Side-chain choices for a minibinder against a YceI-like protein

A phenylalanine followed by two leucines marks a helix on the target, a lipid/polyisoprenoid-binding YceI-like domain-containing protein from Cytophagales. Nearby loops add more aliphatic side chains and a pair of lysines.

The target sequence is: MRVLIALILVLSHLVSSEKKLIIKEKTISVSGQTSLGSFKCDYLNQGFKDTLFINSAQSREPIVFDIPVHEFGCGNFLLNKDFRKTIKADEYPHAKVRVNNLQTKGKDYTCDVLVNIVGKRLHYKALHLSNGGKQLKGEIVINFDELGLEPPKKLGGLIKVEDKLALEIKLGF

The starting binder, 79 residues long, is: DFDVKKELRELMGDKLFRKMKKYLKEGKKGINQSYVMLYQRYQLLEEAKNKLSREEMISKAKEFIEELTEVVEEYEAQQ

The predicted pose of the binder on its target:
Amino acid sequence: MRVLIALILVLSHLVSSEKKLIIKEKTISVSGQTSLGSFKCDYLNQGFKDTLFINSAQSREPIVFDIPVHEFGCGNFLLNKDFRKTIKADEYPHAKVRVNNLQTKGKDYTCDVLVNIVGKRLHYKALHLSNGGKQLKGEIVINFDELGLEPPKKLGGLIKVEDKLALEIKLGF
Amino acid sequence: DFDVKKELRELMGDKLFRKMKKYLKEGKKGINQSYVMLYQRYQLLEEAKNKLSREEMISKAKEFIEELTEVVEEYEAQQ
């Protein structure tokens, strides 16, 4: 009786388990190119564990990045100031990135991403996430004009900024 | 011929000009990323001096001085 009940309980746990990833670390990076080289601004969030259910048929709560724009770190004061001015941080002090609908694709995944930044709402369906074993990584290319922005001209145009930004999402598990 | 150092000194004054020379020296050595960026921007002024009009060069020099002033103010506020 006890052995059979224990076996039934173990089998019930195995059958009822949903596949999921527990996300322990969330990084958002914005990068771009200039005539003097690339720049990269990072936001790291640790401390909350989030759950992404794999191949779920149900609507699930997204993982949410609520990013105070002034908390992006670009590696130095001058870049931080330039970045905040370029994305109008005084007008739009928060960016949001929502990730859900995690689906397997070979060893990798896809997901849906909603980006709210600079007062714009950008949707990306089935974004590829590369599986690095302990992290998932995805990249979105955004043109400045999609944000209603123009690339800044520094030193009267002596420093040219390319009109594309790369937004990288890293989910550490 | 546009003399970048002379024109910058006249526009910013001796006190800020001495700070600029210190920061550019440190930026050349890679000591601080803000100073590295100031050094690179300064080199762009030197490279452009014979290619642009005096009026264009003064405008770019003034922008450089604004950025230098912001870096100076930031680091002095941290002390």

All structures and outcomes here are computed, so any verdict on binding is a prediction from a modeled interface, not a measurement. Each round mutates the incumbent, meaning the best binder so far.

Round 1 tries E67D in binder helix 4. The starting design has no reliable docked position, so E67 has no contacts to assign. The variant scores about level with it and is not kept. D67 lies against target L78, but shortening this acid makes no evident difference here.

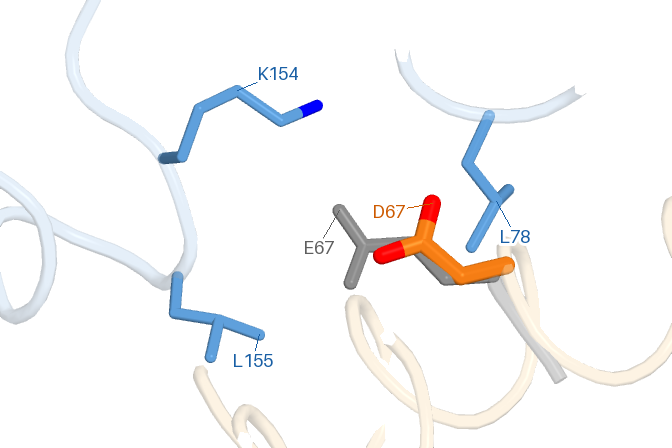
E67D is shown with the old side chain gray, the new one orange, and target L78, K154 and L155 blue. Each close-up shows one of several predicted models, with close polar atoms joined by dashes; some don't hold up in repeat predictions, and the text doesn't count them.

Round 2 makes E70D+E74Y in the same helix, again with no dependable contacts for the old residues. The pair scores far above the start and becomes the incumbent. D70 forms a salt bridge with target K81, and Y74 packs against target F77. A ring plausibly suits that phenylalanine better than an acid does, though either mutation could be responsible.

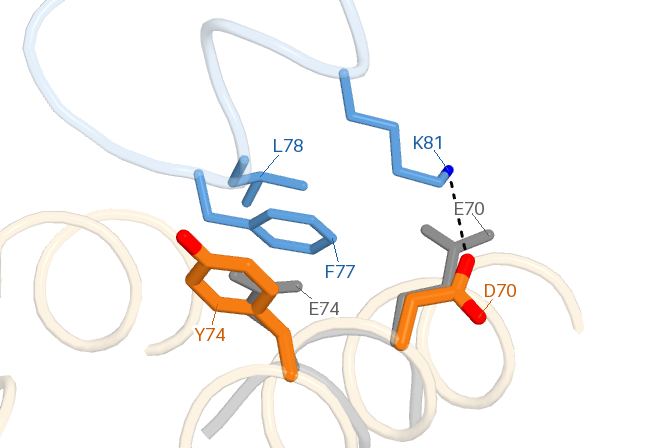
E70D+E74Y is shown with target F77, L78 and K81.

Round 3 is R41Q+E67D. R41, in helix 3, touches target L78, L155 and I159 and pairs with D82, but sits near the like charge of K154. E67 touches target L78 and pairs with K154, close to the acidic D82. This variant scores above the incumbent, and both mutations carry forward. Q41 keeps only the L155 contact, while D67 retains its neighbors and adds a bridge to target K81. Binder Q40 gains target L36, and binder E63 loses its bridge to K154. Removing a positive charge beside a lysine may help, as may the added bridge.

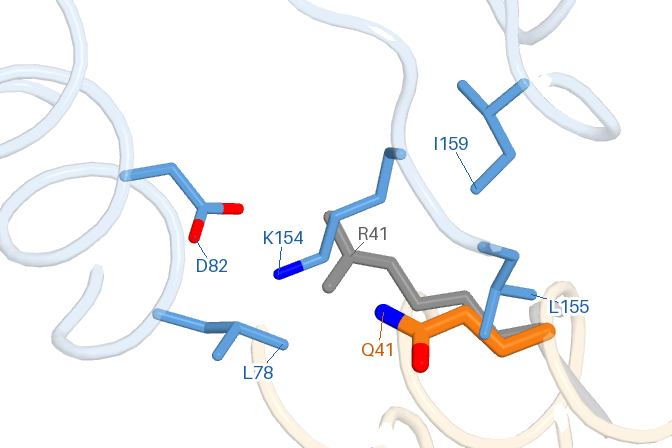
R41Q is shown with target L78, D82, K154, L155 and I159.

Round 4 tests L44Y+V71A. L44 sits against target L36, L158 and I159, and V71 against target F77 and L78. The result falls below the incumbent. Both replacements keep those partners, and binder K60 and Y75 gain hydrogen bonds to the target backbone, although binder D70 stops packing against K81. Tyrosine may fit the aliphatic patch poorly, or alanine may cover too little surface.

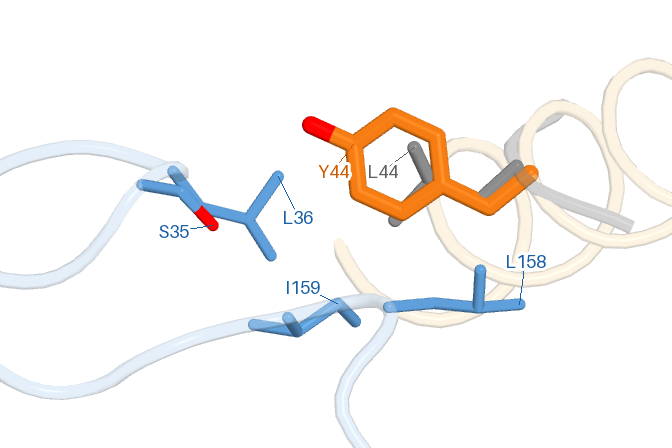
L44Y is shown with target S35, L36, L158 and I159.

Round 5, L44Y+Y74E, changes the same leucine along with the tyrosine resting on target F77. It scores far below the incumbent, and the binder can no longer be placed reliably. Since L44Y still docks in round 4, suspicion falls on returning an acid to position 74.

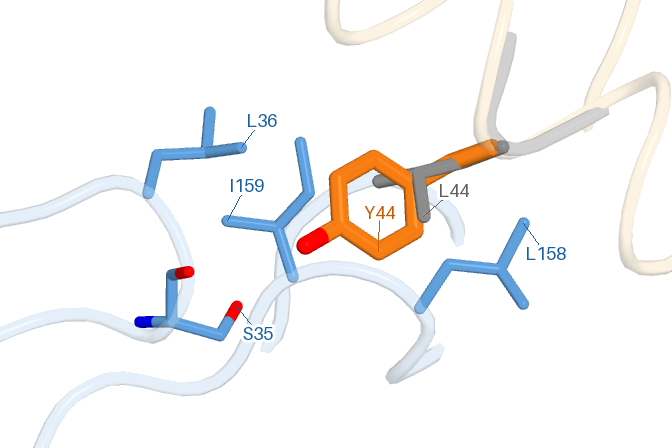
L44Y, from L44Y+Y74E, is shown with target S35, L36, L158 and I159.

Round 6 makes M37T in helix 3, where the methionine touches target L78 and L79. This lands far below the incumbent. T37 reaches only L78, binder S34 loses its hydrogen bond to target N76, and binder Y75 leaves target F77. A short, branched side chain probably cannot fill the space methionine occupies.

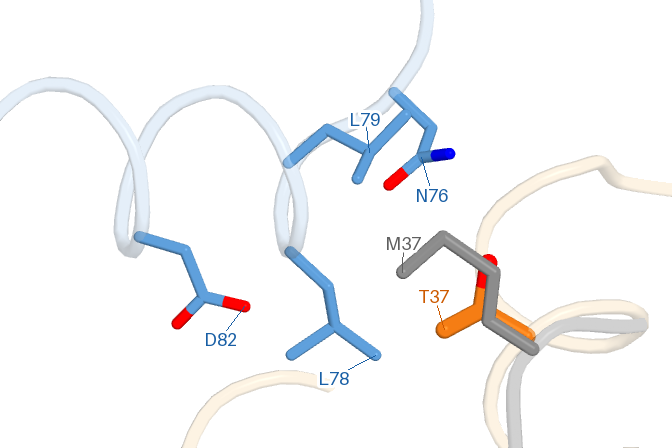
M37T is shown with target N76, L78, L79 and D82.

Round 7, M37Y+Y74L, replaces that methionine on target L78 and L79 and the tyrosine on target F77. The variant scores below the incumbent. Y37 keeps both leucines and adds target I159 and a hydrogen bond to D82, while L74 still meets F77. However, binder S34 loses target N76, and binder V71 and Y75 lose F77. The new shapes may disturb neighboring contacts enough to outweigh the gains.

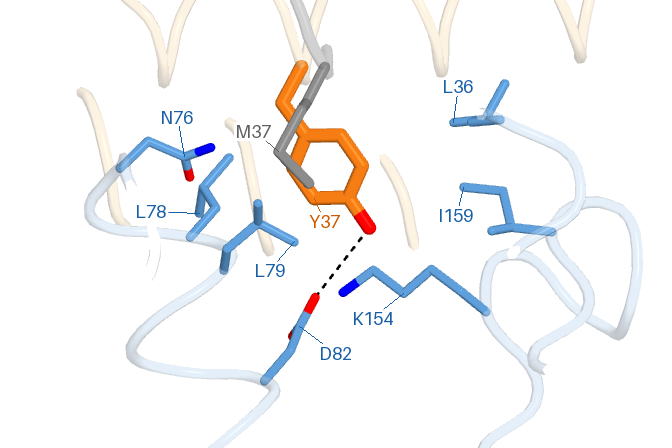
M37Y is shown with target L36, N76, L78, L79, D82, K154 and I159.

Round 8 tries D70I+Y75F. Both old residues touch target F77, and D70 also bridges to target K81. The pair comes in far below the incumbent. I70 touches F77 and K81 but cannot form the salt bridge, F75 makes no consistent contact, and binder S34 loses its bond to target N76. The missing charge pair is a plausible part of the cost.

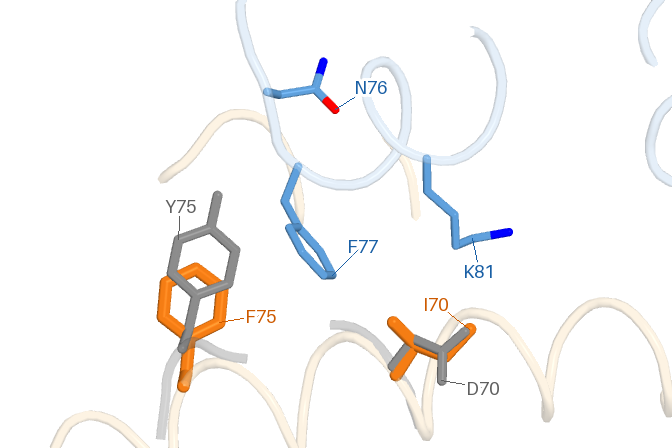
D70I+Y75F is shown with target N76, F77 and K81.

Round 9 is L44P+K60R. L44 contacts target L36, L158 and I159, while K60, in helix 4, lies along target L155, G156 and L158. It scores below the incumbent. R60 adds hydrogen bonds to the backbone of L155 and G156, but P44 only grazes its patch, and several other contacts shift or disappear. Proline likely strains helix 3, which could mask any benefit from arginine.

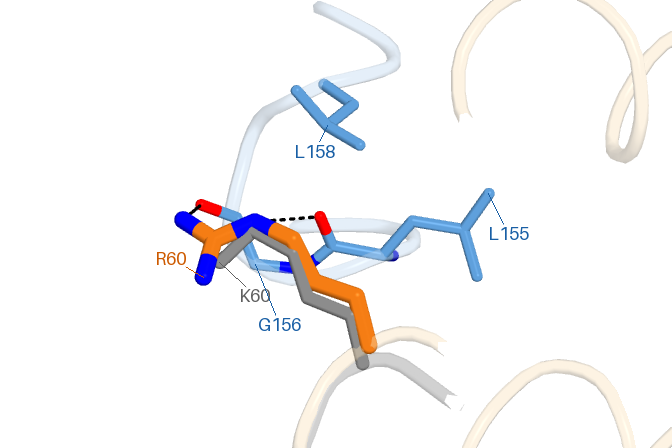
K60R is shown with target L155, G156 and L158.

Round 10 makes S34D in helix 3. The serine hydrogen-bonds to target N76 and the backbone of L78. The mutant scores far above the incumbent and replaces it. D34 keeps both bonds, adds one to the backbone of target F77, and packs against N76 and F77, although binder Y75 loses its F77 contact. A carboxylate is well suited to accepting bonds from free backbone NH groups at the start of a helix, so D34 may be capping the target's helix.

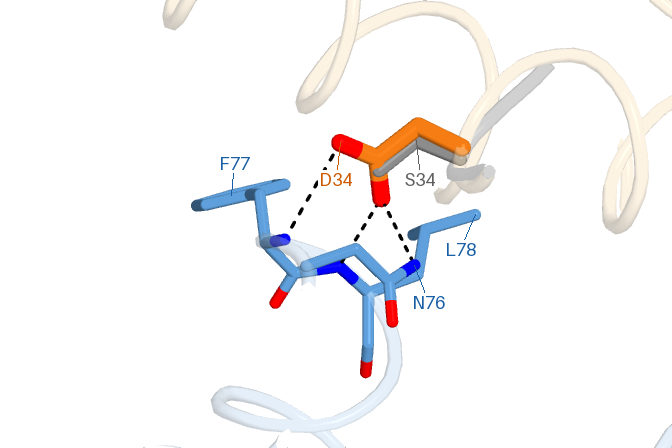
S34D is shown with target N76, F77 and L78.

Round 11 tests D70Y, at the aspartate that touches target F77 and pairs with K81. The score drops far below the incumbent's. Y70 lies against both residues without a salt bridge, and binder V71 loses F77. Extra aromatic surface apparently does not make up for the charge.

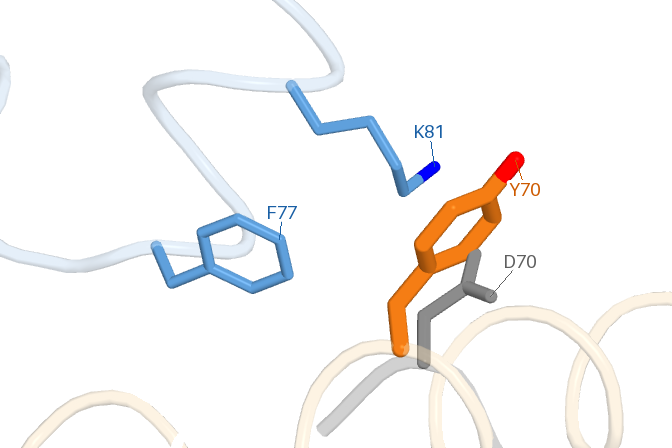
D70Y is shown with target F77 and K81.

Round 12 is D34G+L38S. D34 hydrogen-bonds to target N76, F77 and L78, and L38, a helical turn away, rests on L78. Together the mutations score far below the incumbent. G34 has no lasting contact and S38 hardly reaches L78, though binder E63 regains its bridge to target K154. Lost hydrogen bonds and lost packing probably both matter, but this round cannot separate them.

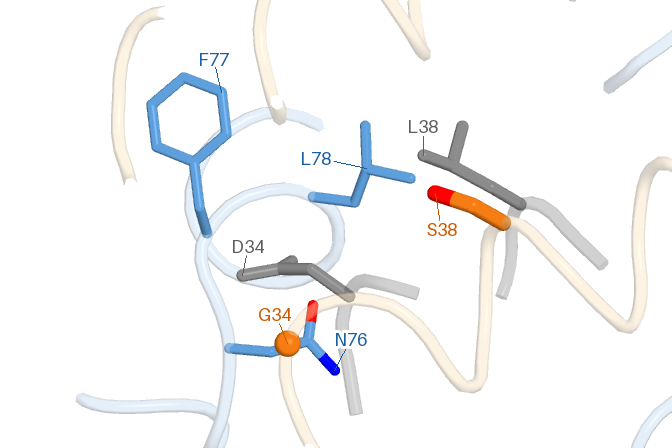
D34G+L38S is shown with target N76, F77 and L78.

Round 13 tries Q33N+Y74F, where Q33 touches target N76 and Y74 touches target F77. It roughly ties with the incumbent, which stays. Both new residues keep the same partners, suggesting that the tyrosine hydroxyl contributes little.

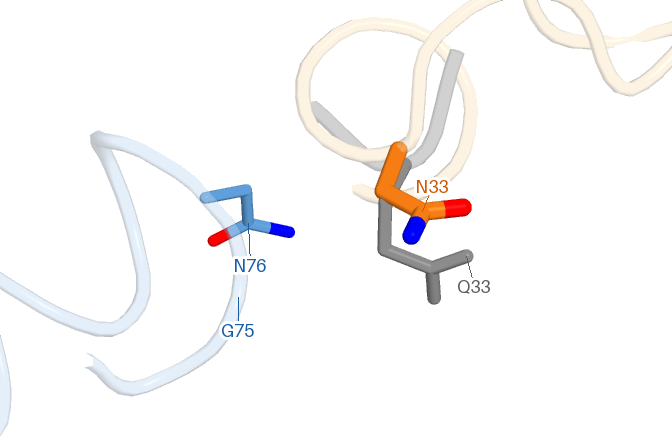
Q33N is shown with target G75 and N76.

Round 14 makes D70I alone, replacing the acid beside target F77 and K81. It scores below the incumbent. As with tyrosine, contact with both remains, the salt bridge goes, and binder V71 loses F77. The shared pattern points to a need for charge, with tyrosine's bulk perhaps explaining its larger penalty.

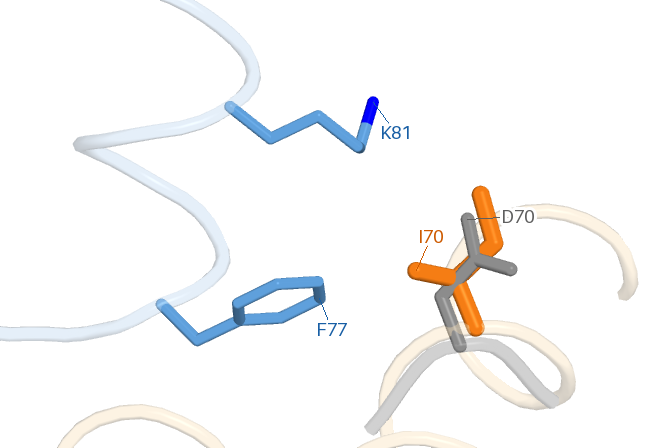
D70I is shown with target F77 and K81.

Round 15 tests M37W+Q41V. M37 sits on target L78 and L79, and Q41 on target L155. The variant ends up far below the incumbent. W37 keeps L78 but trades L79 for target L36 and I159, while V41 still touches L155. Binder D34 and K60 gain contacts, but binder L38 loses target L78, and binder L44 loses target L155 and L158. The large indole may displace helix 3, though valine's low helix propensity could also contribute.

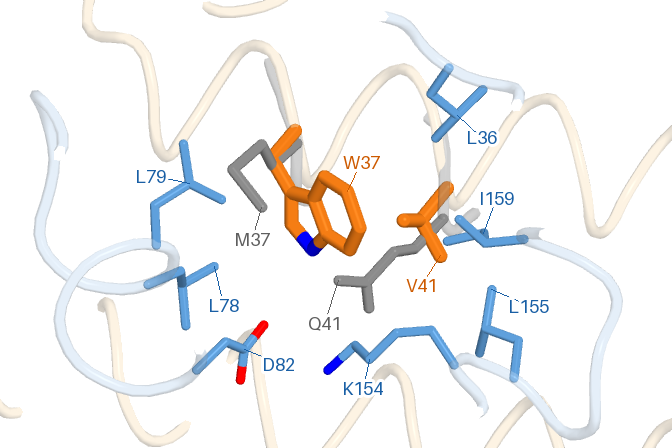
M37W+Q41V is shown with target L36, L78, L79, D82, K154, L155 and I159.

The best design overall is the round 10 variant, S34D+R41Q+E67D+E70D+E74Y, which scores far above the start and has a confidently predicted interface.

Its sequence is: DFDVKKELRELMGDKLFRKMKKYLKEGKKGINQDYVMLYQQYQLLEEAKNKLSREEMISKAKEFIEDLTDVVEYYEAQQ

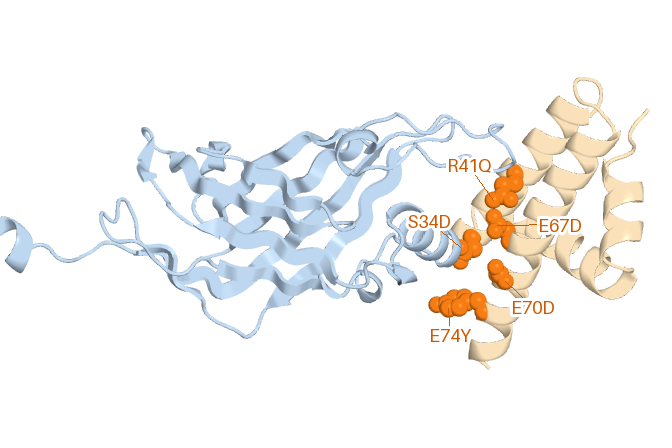
The final complex is shown with the target pale blue, the binder pale orange, and side chains that differ from the start as orange spheres.

The predictions favor a binder that surrounds target F77, L78 and L79 with hydrophobic side chains and places short acids at their edges. On binder helix 3, that means aspartate at 34 for target N76 and the adjacent backbone, flexible methionine at 37, and leucine at 38. Leucine at 44 covers the target's aliphatic loop residues, with neutral glutamine at 41 beside L155. On helix 4, K60 and E63 meet the loop around target L155, aspartates at 67 and 70 pair with target lysines, and valine at 71 and tyrosine or phenylalanine at 74 cover F77.

The evidence is cleanest at binder positions 34, 37 and 70, where single mutations move the score. The models disfavor threonine at 37 and hydrophobic replacements at 70. Paired mutations argue more tentatively against glycine at 34, aromatics at 37, small residues at 38 or 71, tyrosine or proline at 44, and an acid at 74.